Designing a nanobody against a PCRF domain-containing protein

The target is a PCRF domain-containing protein from a Chloroflexota bacterium.

Target sequence: MTNLNADDQSPEKHPSGDKAQVERYQQLVLEYEKLAAEIDGLLMRNDGGTEEMSDEDYRRYRKLADQRDEVHNQLRHLESILFDDN

Starting nanobody, numbered sequentially along its chain: EVKLVESGGGLVQPGGSLRLSCAASGSISSLKAMGWYRQTPGKQRDLVADIRSNGKLFYGDSVKGRFTISRDNTKNTVYLQMNSLKPEDTAVYYCYGDLTPYGYYWGQGTQVTVSS

Predicted starting complex, target first:
Amino acid sequence: MTNLNADDQSPEKHPSGDKAQVERYQQLVLEYEKLAAEIDGLLMRNDGGTEEMSDEDYRRYRKLADQRDEVHNQLRHLESILFDDN
Amino acid sequence: EVKLVESGGGLVQPGGSLRLSCAASGSISSLKAMGWYRQTPGKQRDLVADIRSNGKLFYGDSVKGRFTISRDNTKNTVYLQMNSLKPEDTAVYYCYGDLTPYGYYWGQGTQVTVSS
Repeated sequence: MTNLNADDQSPEKHPSGDKAQVERYQQLVLEYEKLAAEIDGLLMRNDGGTEEMSDEDYRRYRKLADQRDEVHNQLRHLESILFDDN
Repeated sequence: EVKLVESGGGLVQPGGSLRLSCAASGSISSLKAMGWYRQTPGKQRDLVADIRSNGKLFYGDSVKGRFTISRDNTKNTVYLQMNSLKPEDTAVYYCYGDLTPYGYYWGQGTQVTVSS
């Protein structure tokens, strides 16, 4: 039985993650949800779709959707690190 | 599942032209839009142009009037005709397909270099 001091109290149950990455993951989830809500609001103003959007609304929609895609990809990357593909 | 394959990049002199192609295959009936983004090293990607499923077009401000996007539904292919090319158009051009709610699908990218 290893007698470790307080300086080595990191949990070993997460073989690829650490506290900073878990906090980053949680922040990205909140960001994803915010972007999704903004996109939903924009869609609701336009009868639930992009087909009839003005150029102004479409530019904003495409920017939001691009940001959501980027956050989604970062979430997938962190999930592969934090949860391992056992 | 959607697969996108782009082609047509290359090296061209300022004022020249190139035509990019992006062929889509797979479960393409749900695509809400197809088009191109471009990216230079160290910068965020920029929307160049796209076509929505109902045929509406969108162009980025920096390419409006110089680039023309079109679609051939019989080949499931989108084309980007790039005229009056400038050095600032140099980038990797990525075909994308919007398959909301499932997200974006991306091609592998094709280099466009505008240089004398």

Every structure here is computed, and every statement about binding comes from a prediction for that modelled interface rather than from a measurement.

Trial 1 makes the CDR3 swaps Y96D/T100W, and predicted affinity decreases. In the starting design, the binder's Y96 lies against the target's R62 and hydrogen bonds to it, while T100 only grazes the target's Y61. The variant cannot be placed on the target with confidence. Losing the ring at 96 or adding bulk at 100 could be responsible, and the starting design remains the parent sequence.

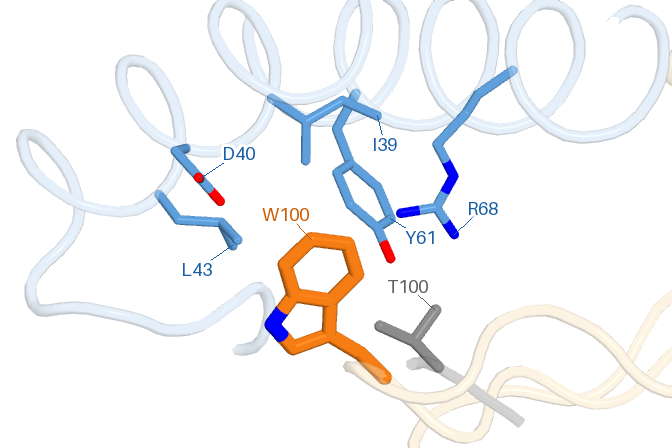
T100W near target residues I39, L43, Y61 and R68, with the old side chain in gray, the new one in orange and the target's residues in blue. The close-ups each come from a single predicted structure, whose polar contacts are dashed; the description keeps to bonds found in a majority of the models.

Trial 2 tries L99Q in CDR3, and predicted affinity is essentially unchanged. Neither leucine nor glutamine makes lasting contact with the target. Elsewhere, the binder's T100 gains a hydrogen bond to the target's Y61 and its Y37 meets the target's R62, without a clear benefit. The parent sequence stays as it is.

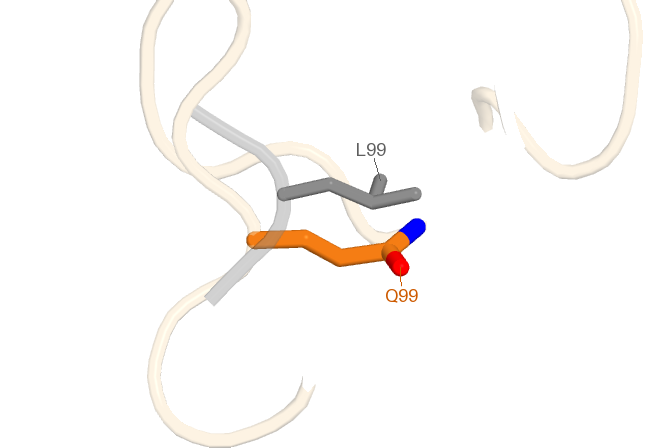
L99Q, with no target residue close enough to be drawn.

Trial 3 combines L99Q/Y102D, and predicted affinity increases. Neither CDR3 position holds a steady contact before or after. The binder's T100 again bonds to the target's Y61, while its R45 gains a salt bridge with the target's E70 and its Y104 a hydrogen bond to the backbone of the target's D66. Since L99Q alone is neutral, the gain points to Y102D, at least alongside Q99, perhaps through a change in how the loop sits. Both swaps enter the parent sequence.

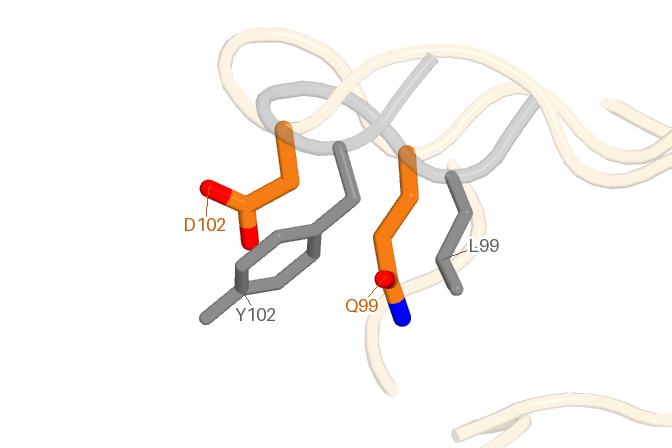
L99Q/Y102D, with no target residue near enough to appear.

In trial 4, the CDR2 swap N54I scores below the parent sequence. The binder's asparagine rests on the target's loop residue E51 and hydrogen bonds to its backbone. Isoleucine touches both E51 and E52, but its side chain cannot form that bond, and the binder's Y104 also loses its bond to the target's D66 backbone. This exposed acidic loop seems to suit a polar partner, so N54 stays.

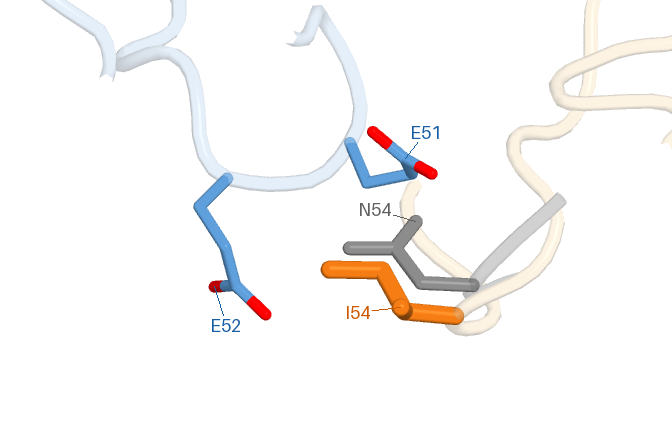
N54I beside the target's E51 and E52.

Trial 5 pairs D50G in CDR2 with Y104W in CDR3, and predicted affinity decreases sharply. In the parent sequence, the binder's D50 hydrogen bonds to the target's Y58 and forms a salt bridge with R62. The binder's Y104 lies across the target's A65, D66 and D69, with hydrogen bonds to R62 and the D66 backbone. The variant has no reliable binding pose. Glycine removes a charge and tryptophan replaces a hydroxyl-bearing ring with a larger one, so either could be the cause. Both are discarded.

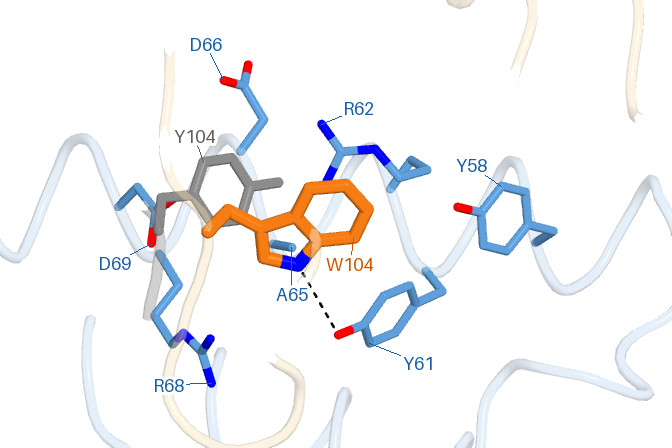
Y104W among target residues including R62, A65, D66 and D69.

Trial 6 makes R52L in CDR2, which scores above the parent sequence. Arginine lies on the target's Y58 and hydrogen bonds to the backbone of M53, whereas leucine keeps only the contact with Y58. The binder's K32, F58 and W106 gain contacts with the target's T50, D55 and D69, respectively. Its L47 leaves the target's R62, and its F58 and D61 leave R59. A hydrocarbon surface against the tyrosine ring appears sufficient here, though such mixed changes do not clearly explain the gain. R52L is carried forward.

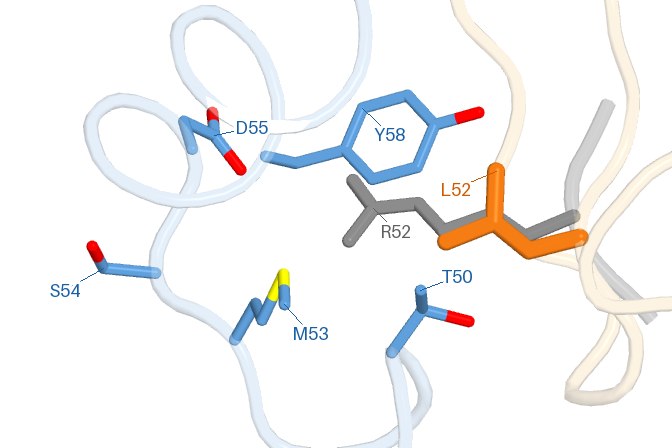
R52L with target residues T50, M53, D55 and Y58.

With L52W/T100F in trial 7, predicted affinity decreases steeply. The binder's L52 sits against the target's Y58, and T100 hydrogen bonds to the target's Y61 and R68. With both replaced by aromatic residues, no dependable pose emerges. Phenylalanine cannot make threonine's side-chain bonds, and either ring may be too large for its place. Neither swap is kept.

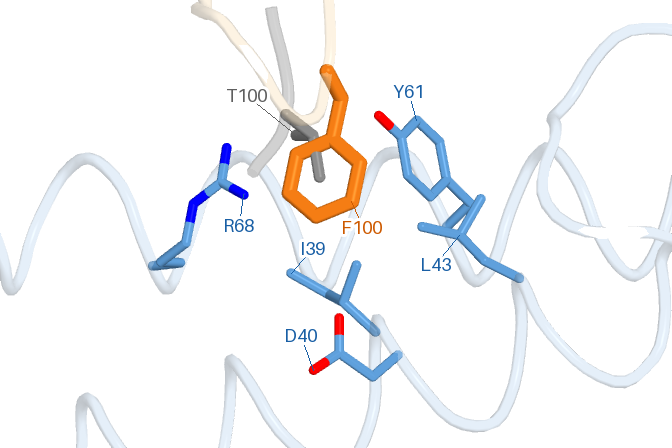
T100F near the target's I39, L43, Y61 and R68.

Trial 8 introduces S53G in CDR2 and G103T in CDR3, and scores far below the parent sequence. The binder's S53 hydrogen bonds to the target's E51, which glycine hardly reaches. G103 brushes the target's R68, while threonine makes no lasting contact. The binder's K32, N54 and K56 also lose interactions with the target's T50, E51 and D55, although the contacts displaced in trial 6 return. Adding or removing glycine changes the shapes a backbone can adopt, so either loop may be disturbed. The parent sequence is unchanged.

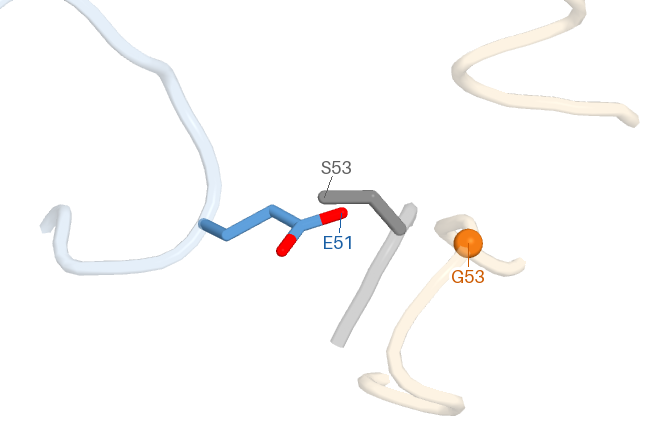
S53G next to the target's E51.

Trial 9 makes L52R/Y96F, and predicted affinity increases. The restored arginine lies against the target's Y58 and T50 and hydrogen bonds to the T50 backbone. Phenylalanine keeps tyrosine's contact with the target's R62 but gives up the hydrogen bond. The binder's K56 trades a salt bridge with the target's D55 for a bond to the E51 backbone, and its L47 and F58 return to the target's R62 and R59.

This design differs from that of trial 3 only by Y96F and outranks it by way of trial 6, which suggests that the ring at 96 is useful and its hydroxyl dispensable. It becomes the parent sequence, carrying Y96F/L99Q/Y102D.

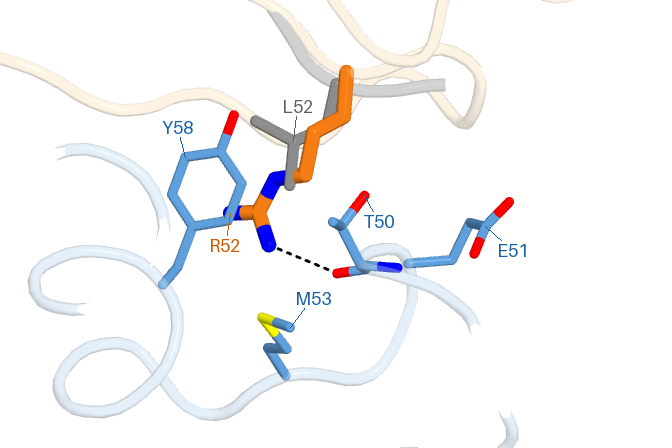
L52R with the target's T50, E51, M53 and Y58.

Trial 10 tests F58D in CDR2 with D98Y in CDR3, and brings a large decrease in predicted affinity. The binder's F58 covers the target's Y58 and R59, while D98 forms a salt bridge with the target's R62 and a hydrogen bond with Y61. The variant finds no convincing position on the target. One swap removes an aromatic surface and the other a complementary charge, and their effects cannot be separated. Both are dropped.

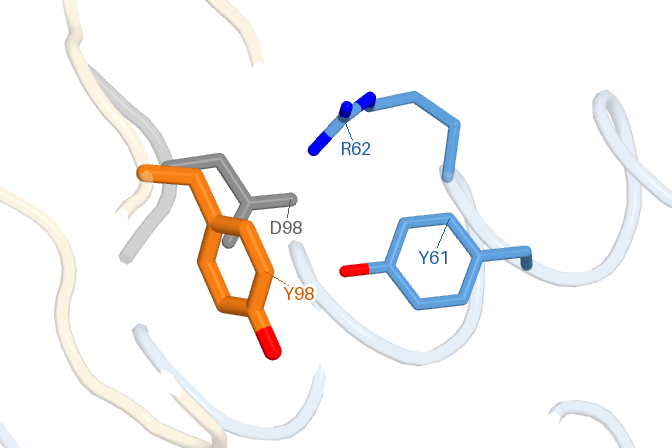
D98Y near the target's Y61 and R62, with the variant laid onto the earlier design's pose.

In trial 11, Y104R in CDR3 scores well below the parent sequence. Arginine keeps tyrosine's contact with the target's A65 and forms salt bridges with D66 and D69, but it also brings positive charge close to the target's R62 and R68. Meanwhile, the binder's framework residue R45 loses its own salt bridges to the target's D66 and D69. The new arginine seems to take over existing partners while adding repulsion, and fresh contacts from the binder's K32, Y37 and R52 do not compensate. Y104 is retained.

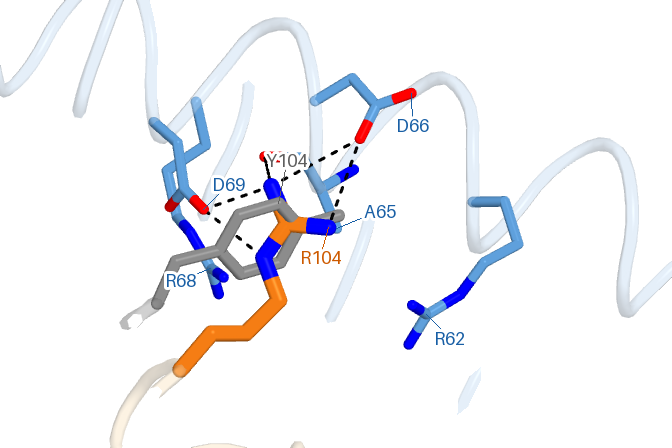
Y104R among the target's R62, A65, D66, R68 and D69.

Trial 12 makes S53L/F96Y, and predicted affinity decreases greatly. In this parent sequence the binder's S53 only skims the target's E51, as does leucine, while tyrosine at 96 regains its hydrogen bond to the target's R62. The binder's K56 shifts from the backbone of the target's E51 to that of M53, N54 gains a backbone bond to E51, and W106 loses contact with the target's D69. The direction agrees with trial 9, but leucine may contribute, and the contacts do not account for so large a drop. Neither swap is adopted.

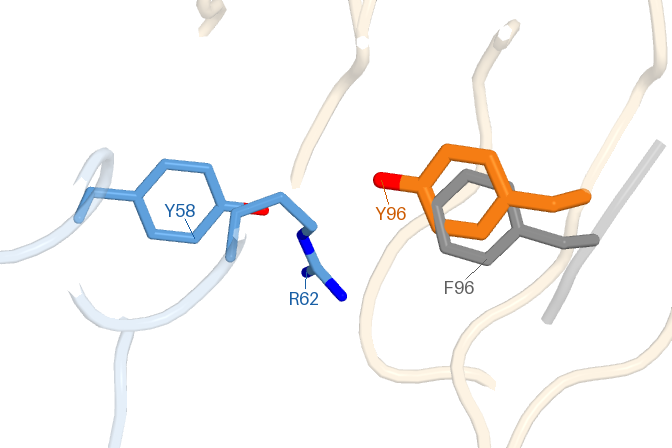
F96Y beside the target's Y58 and R62.

The CDR2 pair R52S/N54Y in trial 13 scores below the parent sequence. Serine scarcely reaches the target's Y58 and loses arginine's interactions with T50. Tyrosine still touches the target's E51 but lacks asparagine's bond to its backbone, echoing trial 4. The binder's K56 moves to the target's M53 and D55, and its D61 loses a salt bridge with the target's R59. Either swap could loosen the hold on this region, and the parent sequence stands.

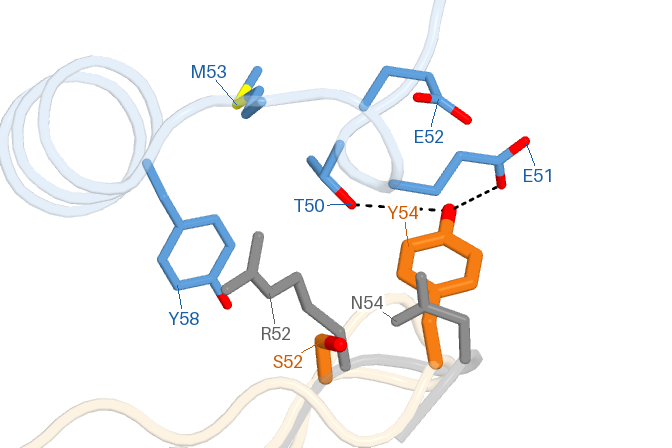
R52S/N54Y with the target's T50, E51, E52, M53 and Y58.

Trial 14 changes CDR3 by D98W/T100Q, and predicted affinity decreases drastically. The binder's D98 and T100 both hydrogen bond to the target's Y61, and D98 also pairs with the charge of the target's R62. No trustworthy complex is modelled for the variant. As in trial 10, an aromatic residue replaces the aspartate, but again a second swap clouds the cause. Both are set aside.

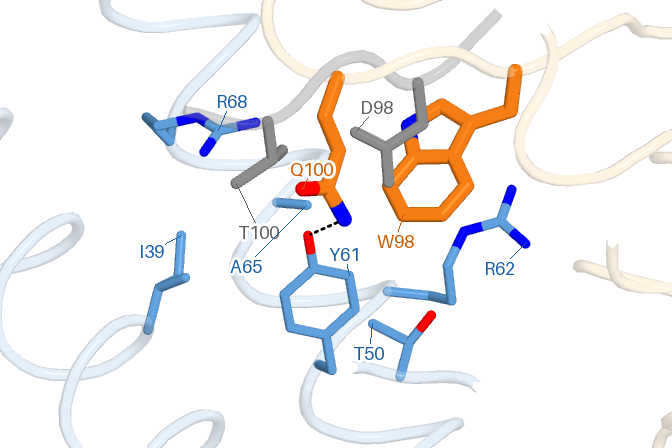
D98W/T100Q near target residues including Y61, R62, A65 and R68.

Trial 15 joins K32D in CDR1 with F96L in CDR3, and scores far below the parent sequence. The binder's K32 lightly touches the target's T50 and Y61, whereas aspartate has no steady partner. Leucine still contacts the target's R62, but the binder's R45 loses its links to the target's D66 backbone, D69 and E70. New contacts from the binder's Y37 and F58 do not offset this. The charge reversal or the missing ring may shift the binder, and neither swap is kept.

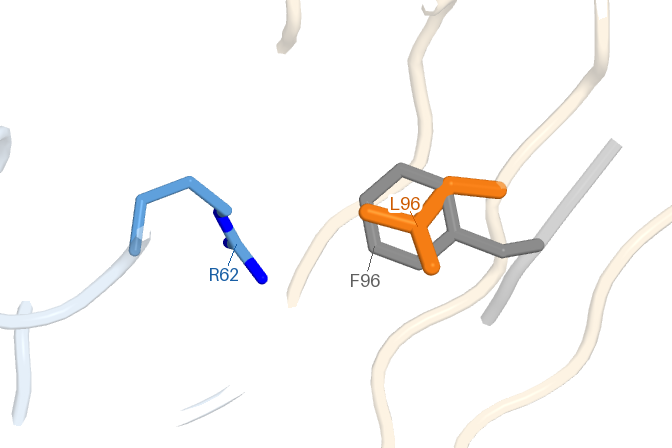
F96L against the target's R62.

Trial 16 makes F96E alone, and predicted affinity decreases sharply. Phenylalanine rests on the target's R62, and although glutamate might seem a natural partner for arginine, the variant yields no credible pose. The binder's D50 and D98 already pair with R62, so another acid may crowd like charges together while removing a useful flat surface. F96 stays.

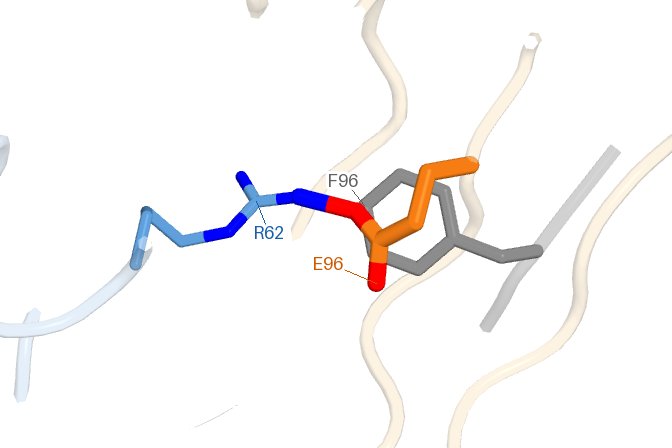
F96E at the target's R62.

The best design overall is that of trial 9, which differs from the start by Y96F/L99Q/Y102D. It scores far above the starting nanobody, and its interface is predicted with confidence.

Final sequence: EVKLVESGGGLVQPGGSLRLSCAASGSISSLKAMGWYRQTPGKQRDLVADIRSNGKLFYGDSVKGRFTISRDNTKNTVYLQMNSLKPEDTAVYYCFGDQTPDGYYWGQGTQVTVSS

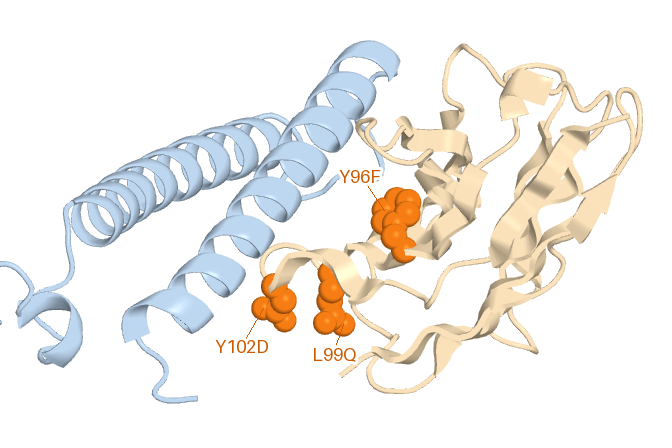
The whole final complex, with the target in pale blue, the binder in pale orange and the side chains that differ from the start as orange spheres.

The predictions favor a binder that surrounds the target's helical R62 with both acidic and uncharged side chains. Binder residues D50 and D98 supply the negative charge, while L47, F96 and Y104 supply packing, with phenylalanine the preferred residue among those tried at 96. Further along the helix, the target's D66, D69 and E70 take their positive partner from the binder's R45, supported by the aromatic Y37, Y104 and W106. The binder's F58 covers the target's Y58 and R59, its D61 pairs with R59, and its small polar T100 bonds to the target's Y61.

At the target's T50 to M53 loop, the modelled interface favors hydrogen bond donors such as the binder's N54 and K56. Binder position 52 does well with arginine or leucine, both long enough to lie on the target's Y58. Away from direct contact, the predictions favor aspartate at binder position 102 and tolerate glutamine at 99.

The clearest things to avoid in the binder, according to the predictions, are an acid at 96, arginine at 104 and isoleucine at 54. Designs with large aromatics at 98 or 100, or with replacements at 32, 50, 53, 58 or 103, also score poorly, though always in paired swaps that leave the individual cause uncertain.